# Side-chain changes in a nanobody against a Bacteroidota thioredoxin family protein

The site on this thioredoxin family protein from Bacteroidota posed a mixed chemical problem. Its largely helical surface placed methionine, valine and leucine beside glutamates, a histidine and a lysine, so a binder had to cover nonpolar groups without stranding the polar ones. All structures and outcomes here were predictions, with no binding measurements behind them.

Target sequence: MVSAKKVIAVRGMTYTEYRQVLDELFAHHKTTGDNHSEAMLHYTKMNIARMRRLDKTIKMLPETEEAIKAVDRPLRWITLTEGWCGDAAQIIPILEKMAALNPEISHELILRDEHPDIMDQFLTNGARAIPLTIILDAETDQVLGHWGPRPAVAQHLVMAAKAEASAATVAEDRKAIMDVAKFEAQKWYTKDKGRAVQEEFVAVLQAALTHKVSY

Starting nanobody (VHH): QVQLVESGGGLVQAGDSLTLSCAASGRTSSLFSMGWFRQHPGKEREFVASIFRFGNITYYADSVKGRFTISRDDVKNMVYLQMNSLKPEDTAVYYCAARLKVGSPYDPSSYDYWGQGTQVTVSS

Co-folded model of the target and the binder:
């Protein structure tokens, strides 16, 4: 049986547009999505600062530069995100700098909660986990691959915490466990300096491109 | 340049619904946000609703939340205001407006382009 090819024609925001939208929303006590609680606004505030810092400080590995510049066909990368997502804040600026290395590549952002039909095609263990980046052929909008939600070390931290939290019987204990994991993941991103994001995404990109030539 | 043309105004009874439309033409890809303002007789324009060019990210005036919905159709370059549960207090000239850059959605001075307006009259 031959599987139908997935096609995603949706167009998103540029990174600049996404940042401008988020800055304006936050100035008016809002974030993306429908939940504008103090907790979500707090996460959004932290994420704006994280992205600003990464815009200034993230460095591309020589291996990343070589791999991205070697791409010789037009690609679209689409990242599903929300302004309150801490992993997205750590990953998106890195992907944006990678895409900027090659004019054949565009990078667009769409909101998870506005695109359930797309999000549900790329579930992680049954969950709508973000960020999630989809690699598309720019001429056909065919899906070539995807990556997310996190580099392996951060993903392990989150999954271990979810297992521990599922055993807790009190909601406050579950929240505390998950808050620690979120904090530890953010520390790890800072220490890693974007290396794992670059290495893992390049590997996924290269695999997606090599599978195209097989007919 | 961007041109904005409103339509869909009229006379309705309290409790009725009405849909306003705004057709945008010209260099619409340069727009950051579009919205609706209204002007009561003898008053200054007041904010009603706005929507970013991207997604369904919106702002509403408190007086219309839950009753009015702003939406857009990017293919047709249209912005809509669905007005439900209309009240006599909603009687005004409604203006479509657009802005090129980040600013205050609530402040008319942030908006670069304006339509001519369409009258909505709600009788009790």
């Amino acid at each position: 049986m031959v599987s139908a090819k997935k096609v995603i024609a949706v167009r998103g925001m540029t990174y600049t547009e996404y940042r401008q939208v988020l800055d304006e929303l936050f100035a008016h006590h809002k974030t993306t999505g429908d939940n504008h609680s103090e907790a979500m606004l707090h996460y959004t505030k932290m994420n704006i600062a994280r992205m600003r810092r990464l815009d200034k400080t993230i460095k591309m590995l020589p291996e990343t530069e070589e791999a991205i510049k070697a791409v010789d066909r037009p690609l679209r990368w689409i990242t599903l995100t929300e302004g309150w997502c801490g992993d997205a804040a750590q990953i998106i600026p890195i992907l944006e700098k990678m895409a900027a290395l090659n004019p054949e590549i565009s990078h667009e952002l769409i909101l998870r909660d506005e695109h359930p039909d797309i999000m549900d095609q790329f579930l992680t263990n049954g969950a709508r986990a973000i960020p999630l980046t989809i690699i598309l052929d720019a001429e056909t909008d065919q899906v070539l691959g995807h990556w997310g939600p996190r580099p392996a070390v951060a993903q392990h931290l989150v999954m271990a915490a979810k297992a521990e939290a599922s055993a807790a019987t009190v909601a406050e204990d579950r929240k505390a466990i998950m808050d620690v994991a979120k904090f530890e993941a953010q520390k790890w991103y800072t220490k890693d300096k974007g290396r794992a994001v670059q290495e893992e995404f390049v590997a996924v990109l290269q695999a997606a491109l090599t599978h195209k030539v097989s007919y | 340049q961007v041109q904005l043309v409103e339509s869909g105004g009229g006379l309705v009874q309290a409790g009725d619904s009405l849909t306003l439309s705004c057709a945008a033409s010209g260099r619409t890809s340069s727009l950051f946000s579009m919205g609706w303002f209204r002007q009561h007789p003898g008053k200054e324009r007041e904010f009603v609703a706005s929507i970013f060019r991207f997604g369904n990210i919106t702002y509403y005036a408190d007086s219309v939340k839950g009753r009015f919905t702003i939406s857009r159709d990017d293919v047709k370059n249209m912005v809509y205001l669905q007005m439900n549960s209309l009240k006599p207090e909603d009687t005004a000239v409604y203006y479509c407006a657009a802005r090129l850059k980040v600013g205050s959605p609530y402040d008319p001075s942030s908006y670069d382009y304006w339509g001519q307006g369409t009258q909505v009259t709600v009788s009790s």

Residues were numbered sequentially along each chain, not by an antibody scheme. At the start, the binder's CDR2 loop covered target M13, V21, L25 and L111, its CDR3 lay along target Q20, E24 and H28, and its CDR1 reached target Q20 and V21.

## 1. Y to N at position 59

Once Y was changed to N at position 59 in CDR2, the predicted interaction was severely undermined. The tyrosine had hydrogen-bonded to target E24 and rested against E24, L25, H28 and K30, whereas the variant could not be placed reliably. Asparagine was probably too short to span that patch.

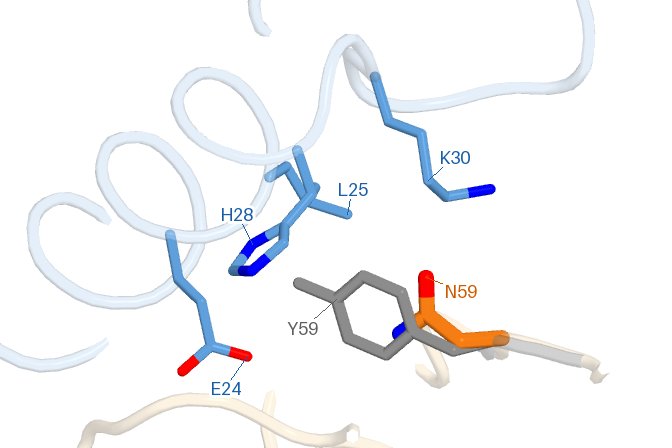
Y to N at position 59, laid onto the earlier pose, with the old side chain gray, the new one orange and target E24, L25, H28 and K30 blue. Dashes in these pictures mark polar contacts in a single prediction; the text counts only contacts that most of the models share.

## 2. Y to S at position 59

Modeling suggested that, with Y to S at position 59, the binder lost much of its affinity. Serine made no lasting contact, and the binder took a different pose. A hydroxyl without the ring's reach and surface was apparently insufficient.

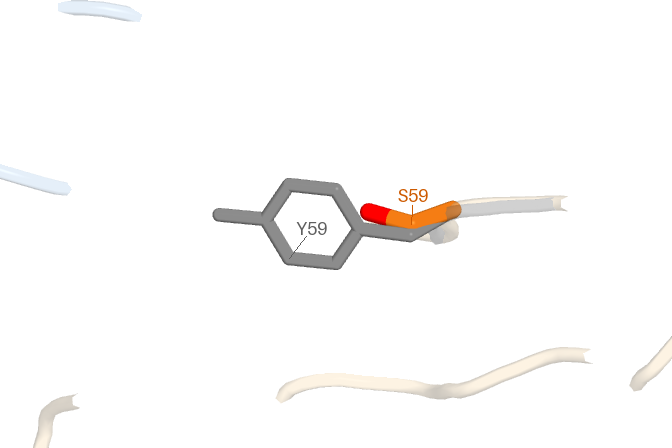
Y to S at position 59, with the old binder laid onto the new pose and no target residue near enough to draw.

## 3. V to P at position 102

The V to P change at position 102 in CDR3 seemed to help predicted binding, and it entered the working design. Valine had touched target Q20 and E24, while proline kept only Q20, so the contacts did not explain the gain. Proline may have stiffened the loop in a suitable shape.

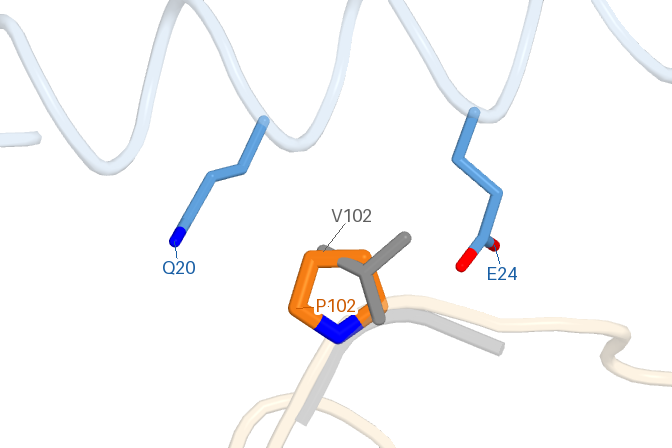
V to P at position 102, with target Q20 and E24.

## 4. I to R at position 57

The variant with I to R at position 57 in CDR2 fell far short of the working design in predicted binding. Isoleucine had nestled against target L25 and L111, and no dependable pose emerged with arginine. A long, charged side chain was probably a poor partner for those leucines.

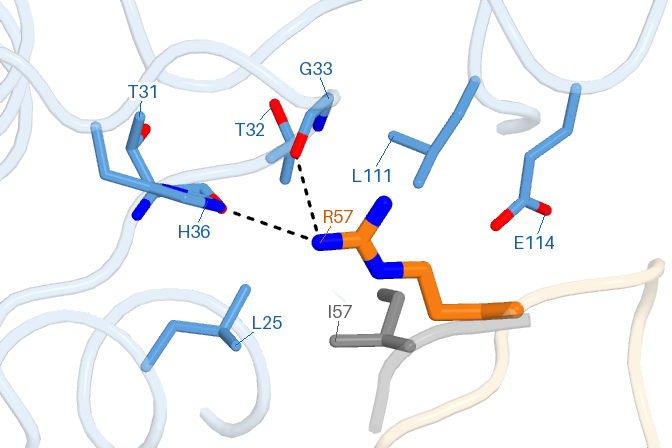
I to R at position 57, with target residues including L25, T32, L111 and E114.

## 5. P to A at position 105

With P to A at position 105 in CDR3, binding was expected to be much looser than in the working design. Proline had leaned on target H28, but alanine only grazed E24 and H28, and binder F52 lost its contact with target L25. The smaller surface, a freer backbone or both may have unsettled the interface.

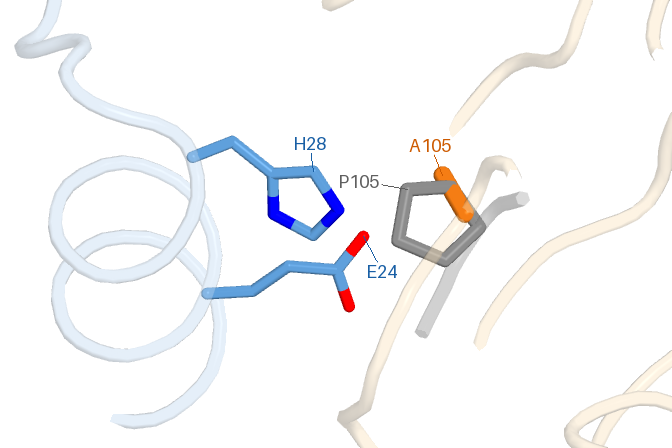
P to A at position 105, with target E24 and H28.

## 6. P to V at position 102 and S to Y at position 104

Once P to V at position 102 and S to Y at position 104 were made, the modeled interaction was greatly weakened. Binder P102 had contacted target Q20 and binder S104 had skimmed target H28, but the variant had no reliable pose. Restoring valine undid step 3, though the size of the loss suggested that the bulky tyrosine also contributed.

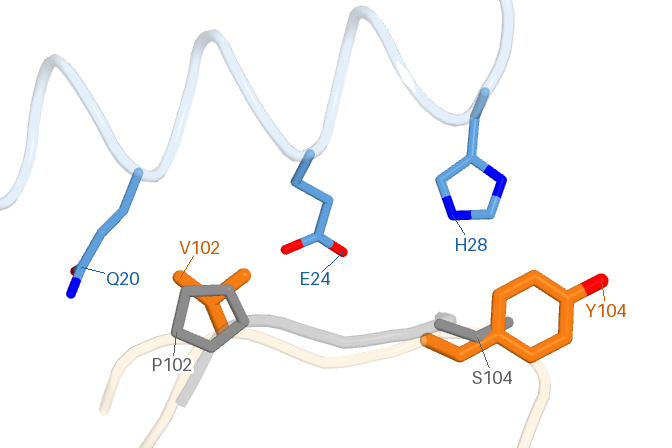
P to V at position 102 and S to Y at position 104, with target Q20, E24 and H28.

## 7. F to R at position 52 and Y to R at position 59

Modeling suggested that F to R at position 52, together with Y to R at position 59, cost the binder a great deal of affinity. In CDR2, F52 had covered target V21, E24 and L25, overlapping the patch under binder Y59. The variant's placement was uncertain, and this step could not divide the loss between the changes.

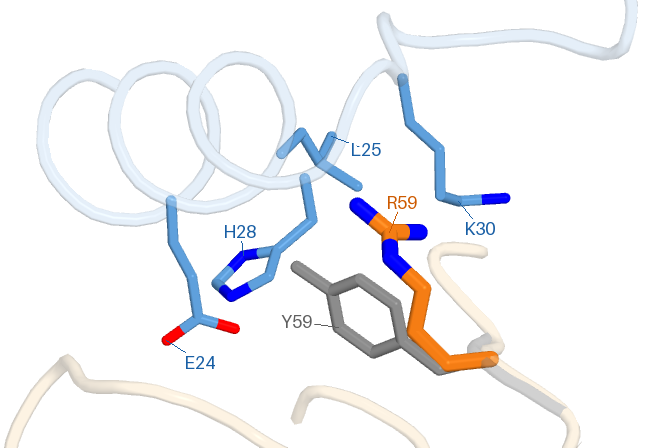
Y to R at position 59, with the variant laid onto the earlier pose beside target E24, L25, H28 and K30.

## 8. Y to R at position 59

Alone, the Y to R change at position 59 seemed to hurt predicted binding badly. No trustworthy pose remained, although arginine could in principle pair with target E24. This change was enough for a loss like that in step 7. Taken with asparagine and serine, it suggested that polar groups could not replace the tyrosine ring.

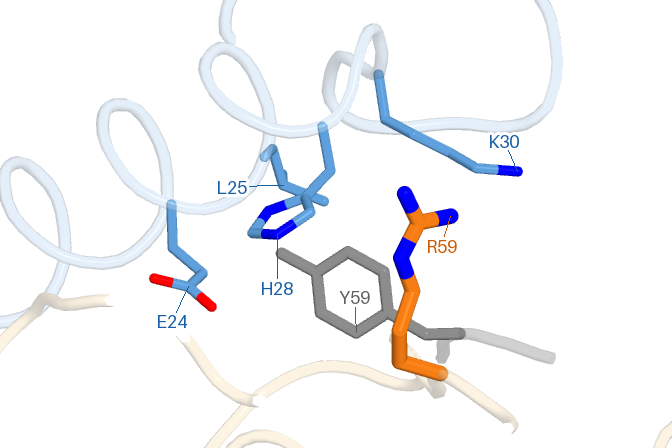
Y to R at position 59, with target E24, L25, H28 and K30.

## 9. S to D at position 104 and Y to F at position 106

The variant with S to D at position 104 and Y to F at position 106 outperformed the working design in predicted binding, and both CDR3 changes were kept. Like their predecessors, D104 only brushed target H28 and F106 lay against it. These contacts did not account for the gain, and neither change could be credited alone.

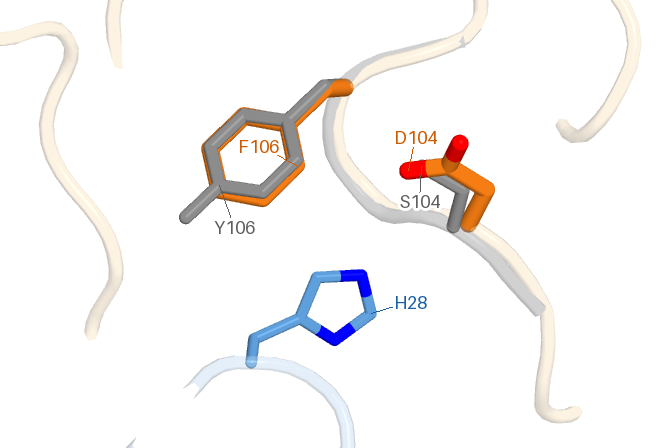
S to D at position 104 and Y to F at position 106, with target H28.

## 10. G to T at position 55

With G to T at position 55 in CDR2, binding was expected to be tighter, and the change joined the working design. Glycine had scarcely reached target E114, whereas threonine settled against target M13 and L111. Binder N56 also gained packing with target E114, and binder I57 with target T32. Threonine's methyl group plausibly covered nonpolar surface that glycine had left open.

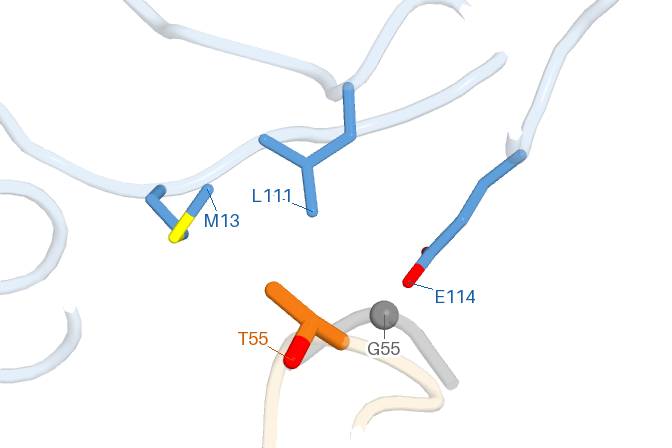
G to T at position 55, with target M13, L111 and E114.

## 11. G to H at position 103

Once G was changed to H at position 103 in CDR3, the predicted interaction stayed about as strong, and the change was not adopted. The hydrogen bond to target E24 survived, presumably because it came from the backbone. Binder P105 gained contact with target E24 without evident benefit.

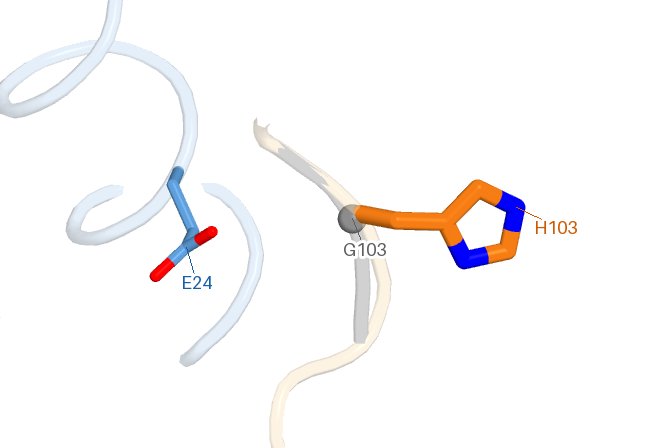
G to H at position 103, with target E24.

## 12. F to L at position 32 and I to Y at position 57

Modeling suggested that affinity dropped sharply upon F to L at position 32 and I to Y at position 57. In CDR1, L32 kept target Q20 but lost V21. Binder Y57 kept target L25 but traded T32 and L111 for K30. Binder F54 also lost packing with target V21, and binder Y59 with target E24 and L25. Either change could have loosened this nonpolar cluster.

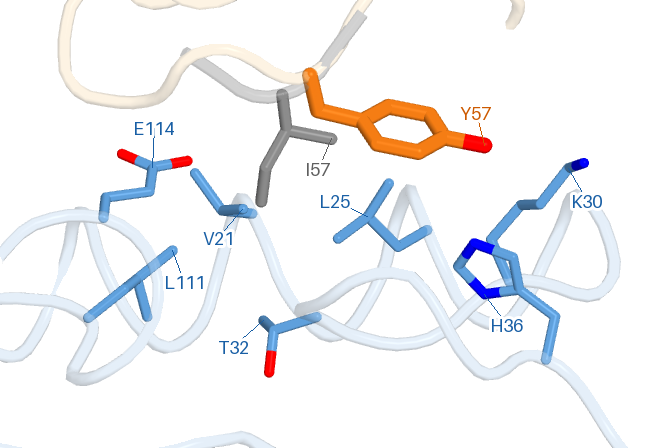
I to Y at position 57, with target residues including L25, K30, T32 and L111.

## 13. F to L at position 54 and P to V at position 105

Together, F to L at position 54 and P to V at position 105 seemed to do little to predicted binding, and neither was kept. In CDR2, L54 retained target M13 and E17 but lost V21. Binder V105 still met target H28, adding a backbone hydrogen bond to it and packing with E24, while binder Y59 lost its packing there. Gains and losses may have cancelled.

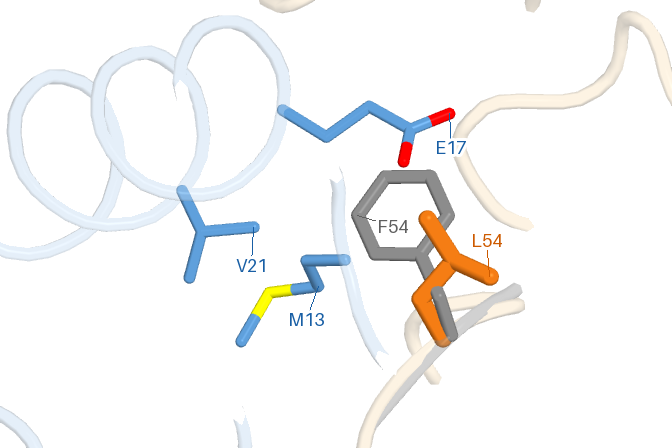
F to L at position 54, with target M13, E17 and V21.

## 14. F to M at position 52

The variant with F to M at position 52 underperformed the working design in computed binding. Methionine still reached target V21, E24 and L25, but binder F54, I57 and Y59 lost target V21, T32 and L25, respectively. The rigid ring may have supported its neighbors better than a flexible chain did.

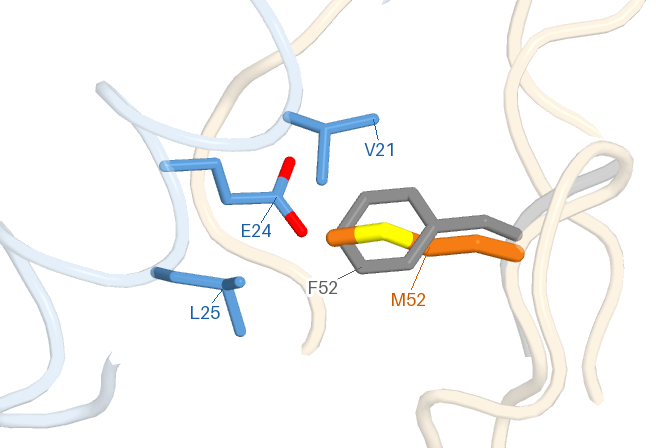
F to M at position 52, with target V21, E24 and L25.

## 15. P to N at position 105

With P to N at position 105, the binder was predicted to hold far more loosely than the working design. Asparagine replaced packing against target H28 with a hydrogen bond. Binder Y59 lost both its hydrogen bond and its packing with target E24, and binder I57 lost target T32. Alongside alanine and valine, this suggested a preference for a medium-sized nonpolar side chain.

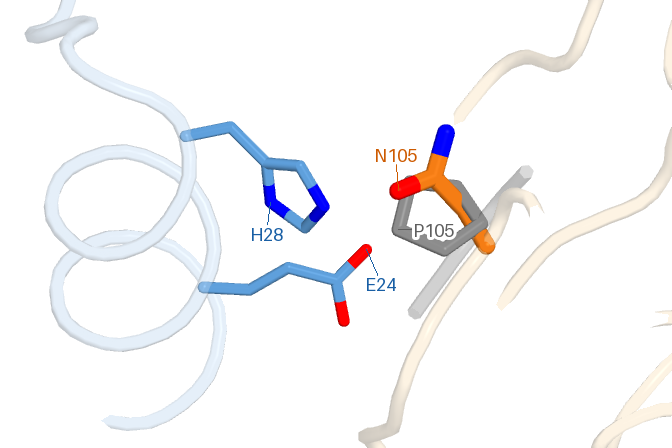
P to N at position 105, with target E24 and H28.

## 16. F to G at position 106

Once F was changed to G at position 106, the modeled interaction was roughly preserved, and the working design kept phenylalanine. The ring had lain against target H28, while glycine made no persistent contact. That packing therefore appeared dispensable.

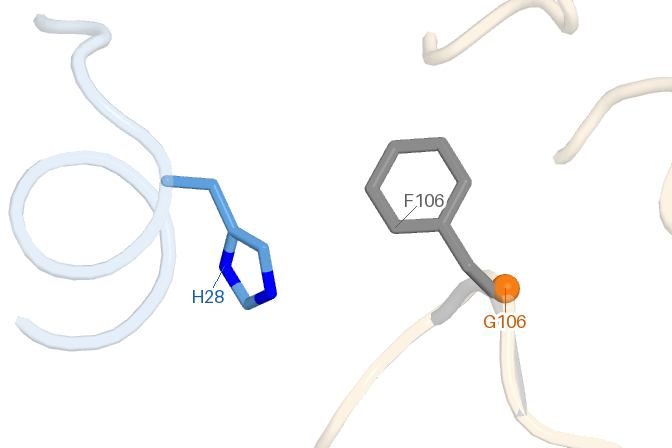
F to G at position 106, with target H28.

## 17. F to Y at positions 32 and 54

Modeling suggested that, upon F to Y at positions 32 and 54, the binder lost affinity. Binder Y32 exchanged packing against target Q20 for a hydrogen bond to its backbone, kept V21, and both touched and hydrogen-bonded to E24. Binder Y54 kept target M13 and E17 and hydrogen-bonded to E17, but lost V21. The new bonds may not have repaid the cost of stripping water from polar groups, though neither change was tested alone.

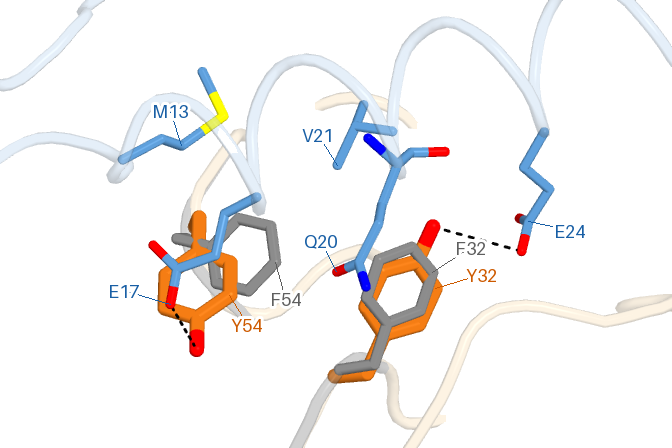
F to Y at positions 32 and 54, with target M13, E17, Q20, V21 and E24.

## The best design and what the target favored

The best design was the working design from step 10. It carried G to T at position 55, V to P at position 102, S to D at position 104 and Y to F at position 106. It was predicted to bind far better than the start, with a confidently modeled interface.

Final sequence: QVQLVESGGGLVQAGDSLTLSCAASGRTSSLFSMGWFRQHPGKEREFVASIFRFTNITYYADSVKGRFTISRDDVKNMVYLQMNSLKPEDTAVYYCAARLKPGDPFDPSSYDYWGQGTQVTVSS

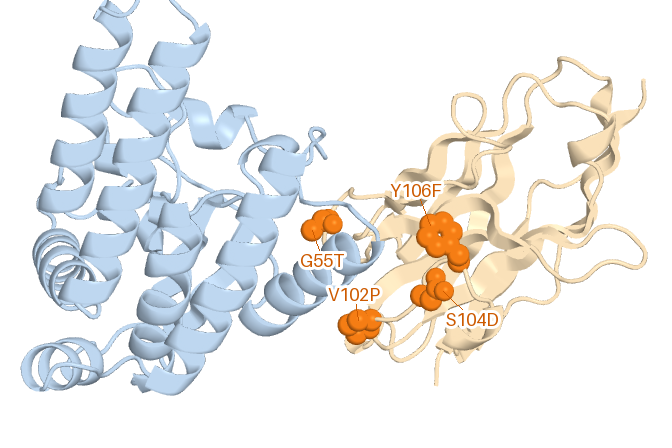
The whole final complex, with the target pale blue, the binder pale orange and side chains that differ from the start as orange spheres.

The predictions favored a nonpolar core built mainly from CDR2. Binder Y59 combined a ring against target L25, H28 and K30 with a hydrogen bond to E24. Phenylalanine was preferred at binder position 52, isoleucine at 57, and threonine at 55, beside target M13 and L111. Binder F32 and F54 added cover over target V21, although they were varied only in paired changes.

In CDR3, the predictions favored proline at 102 and a compact nonpolar residue at 105, either proline or possibly valine. Target E24 took a salt bridge from binder R99, which was never varied, and a backbone hydrogen bond from position 103, where glycine or histidine served. Binder D104 and F106 helped as a pair, yet the ring at 106 appeared optional.

The predictions argued against arginine at binder positions 57 or 59, small polar residues at 59, methionine at 52, and alanine or asparagine at 105. Tyrosine at 32, 54, 57 or 104 was suspect on paired evidence only. Overall, they favored preserving nonpolar packing over trading it for new side-chain hydrogen bonds.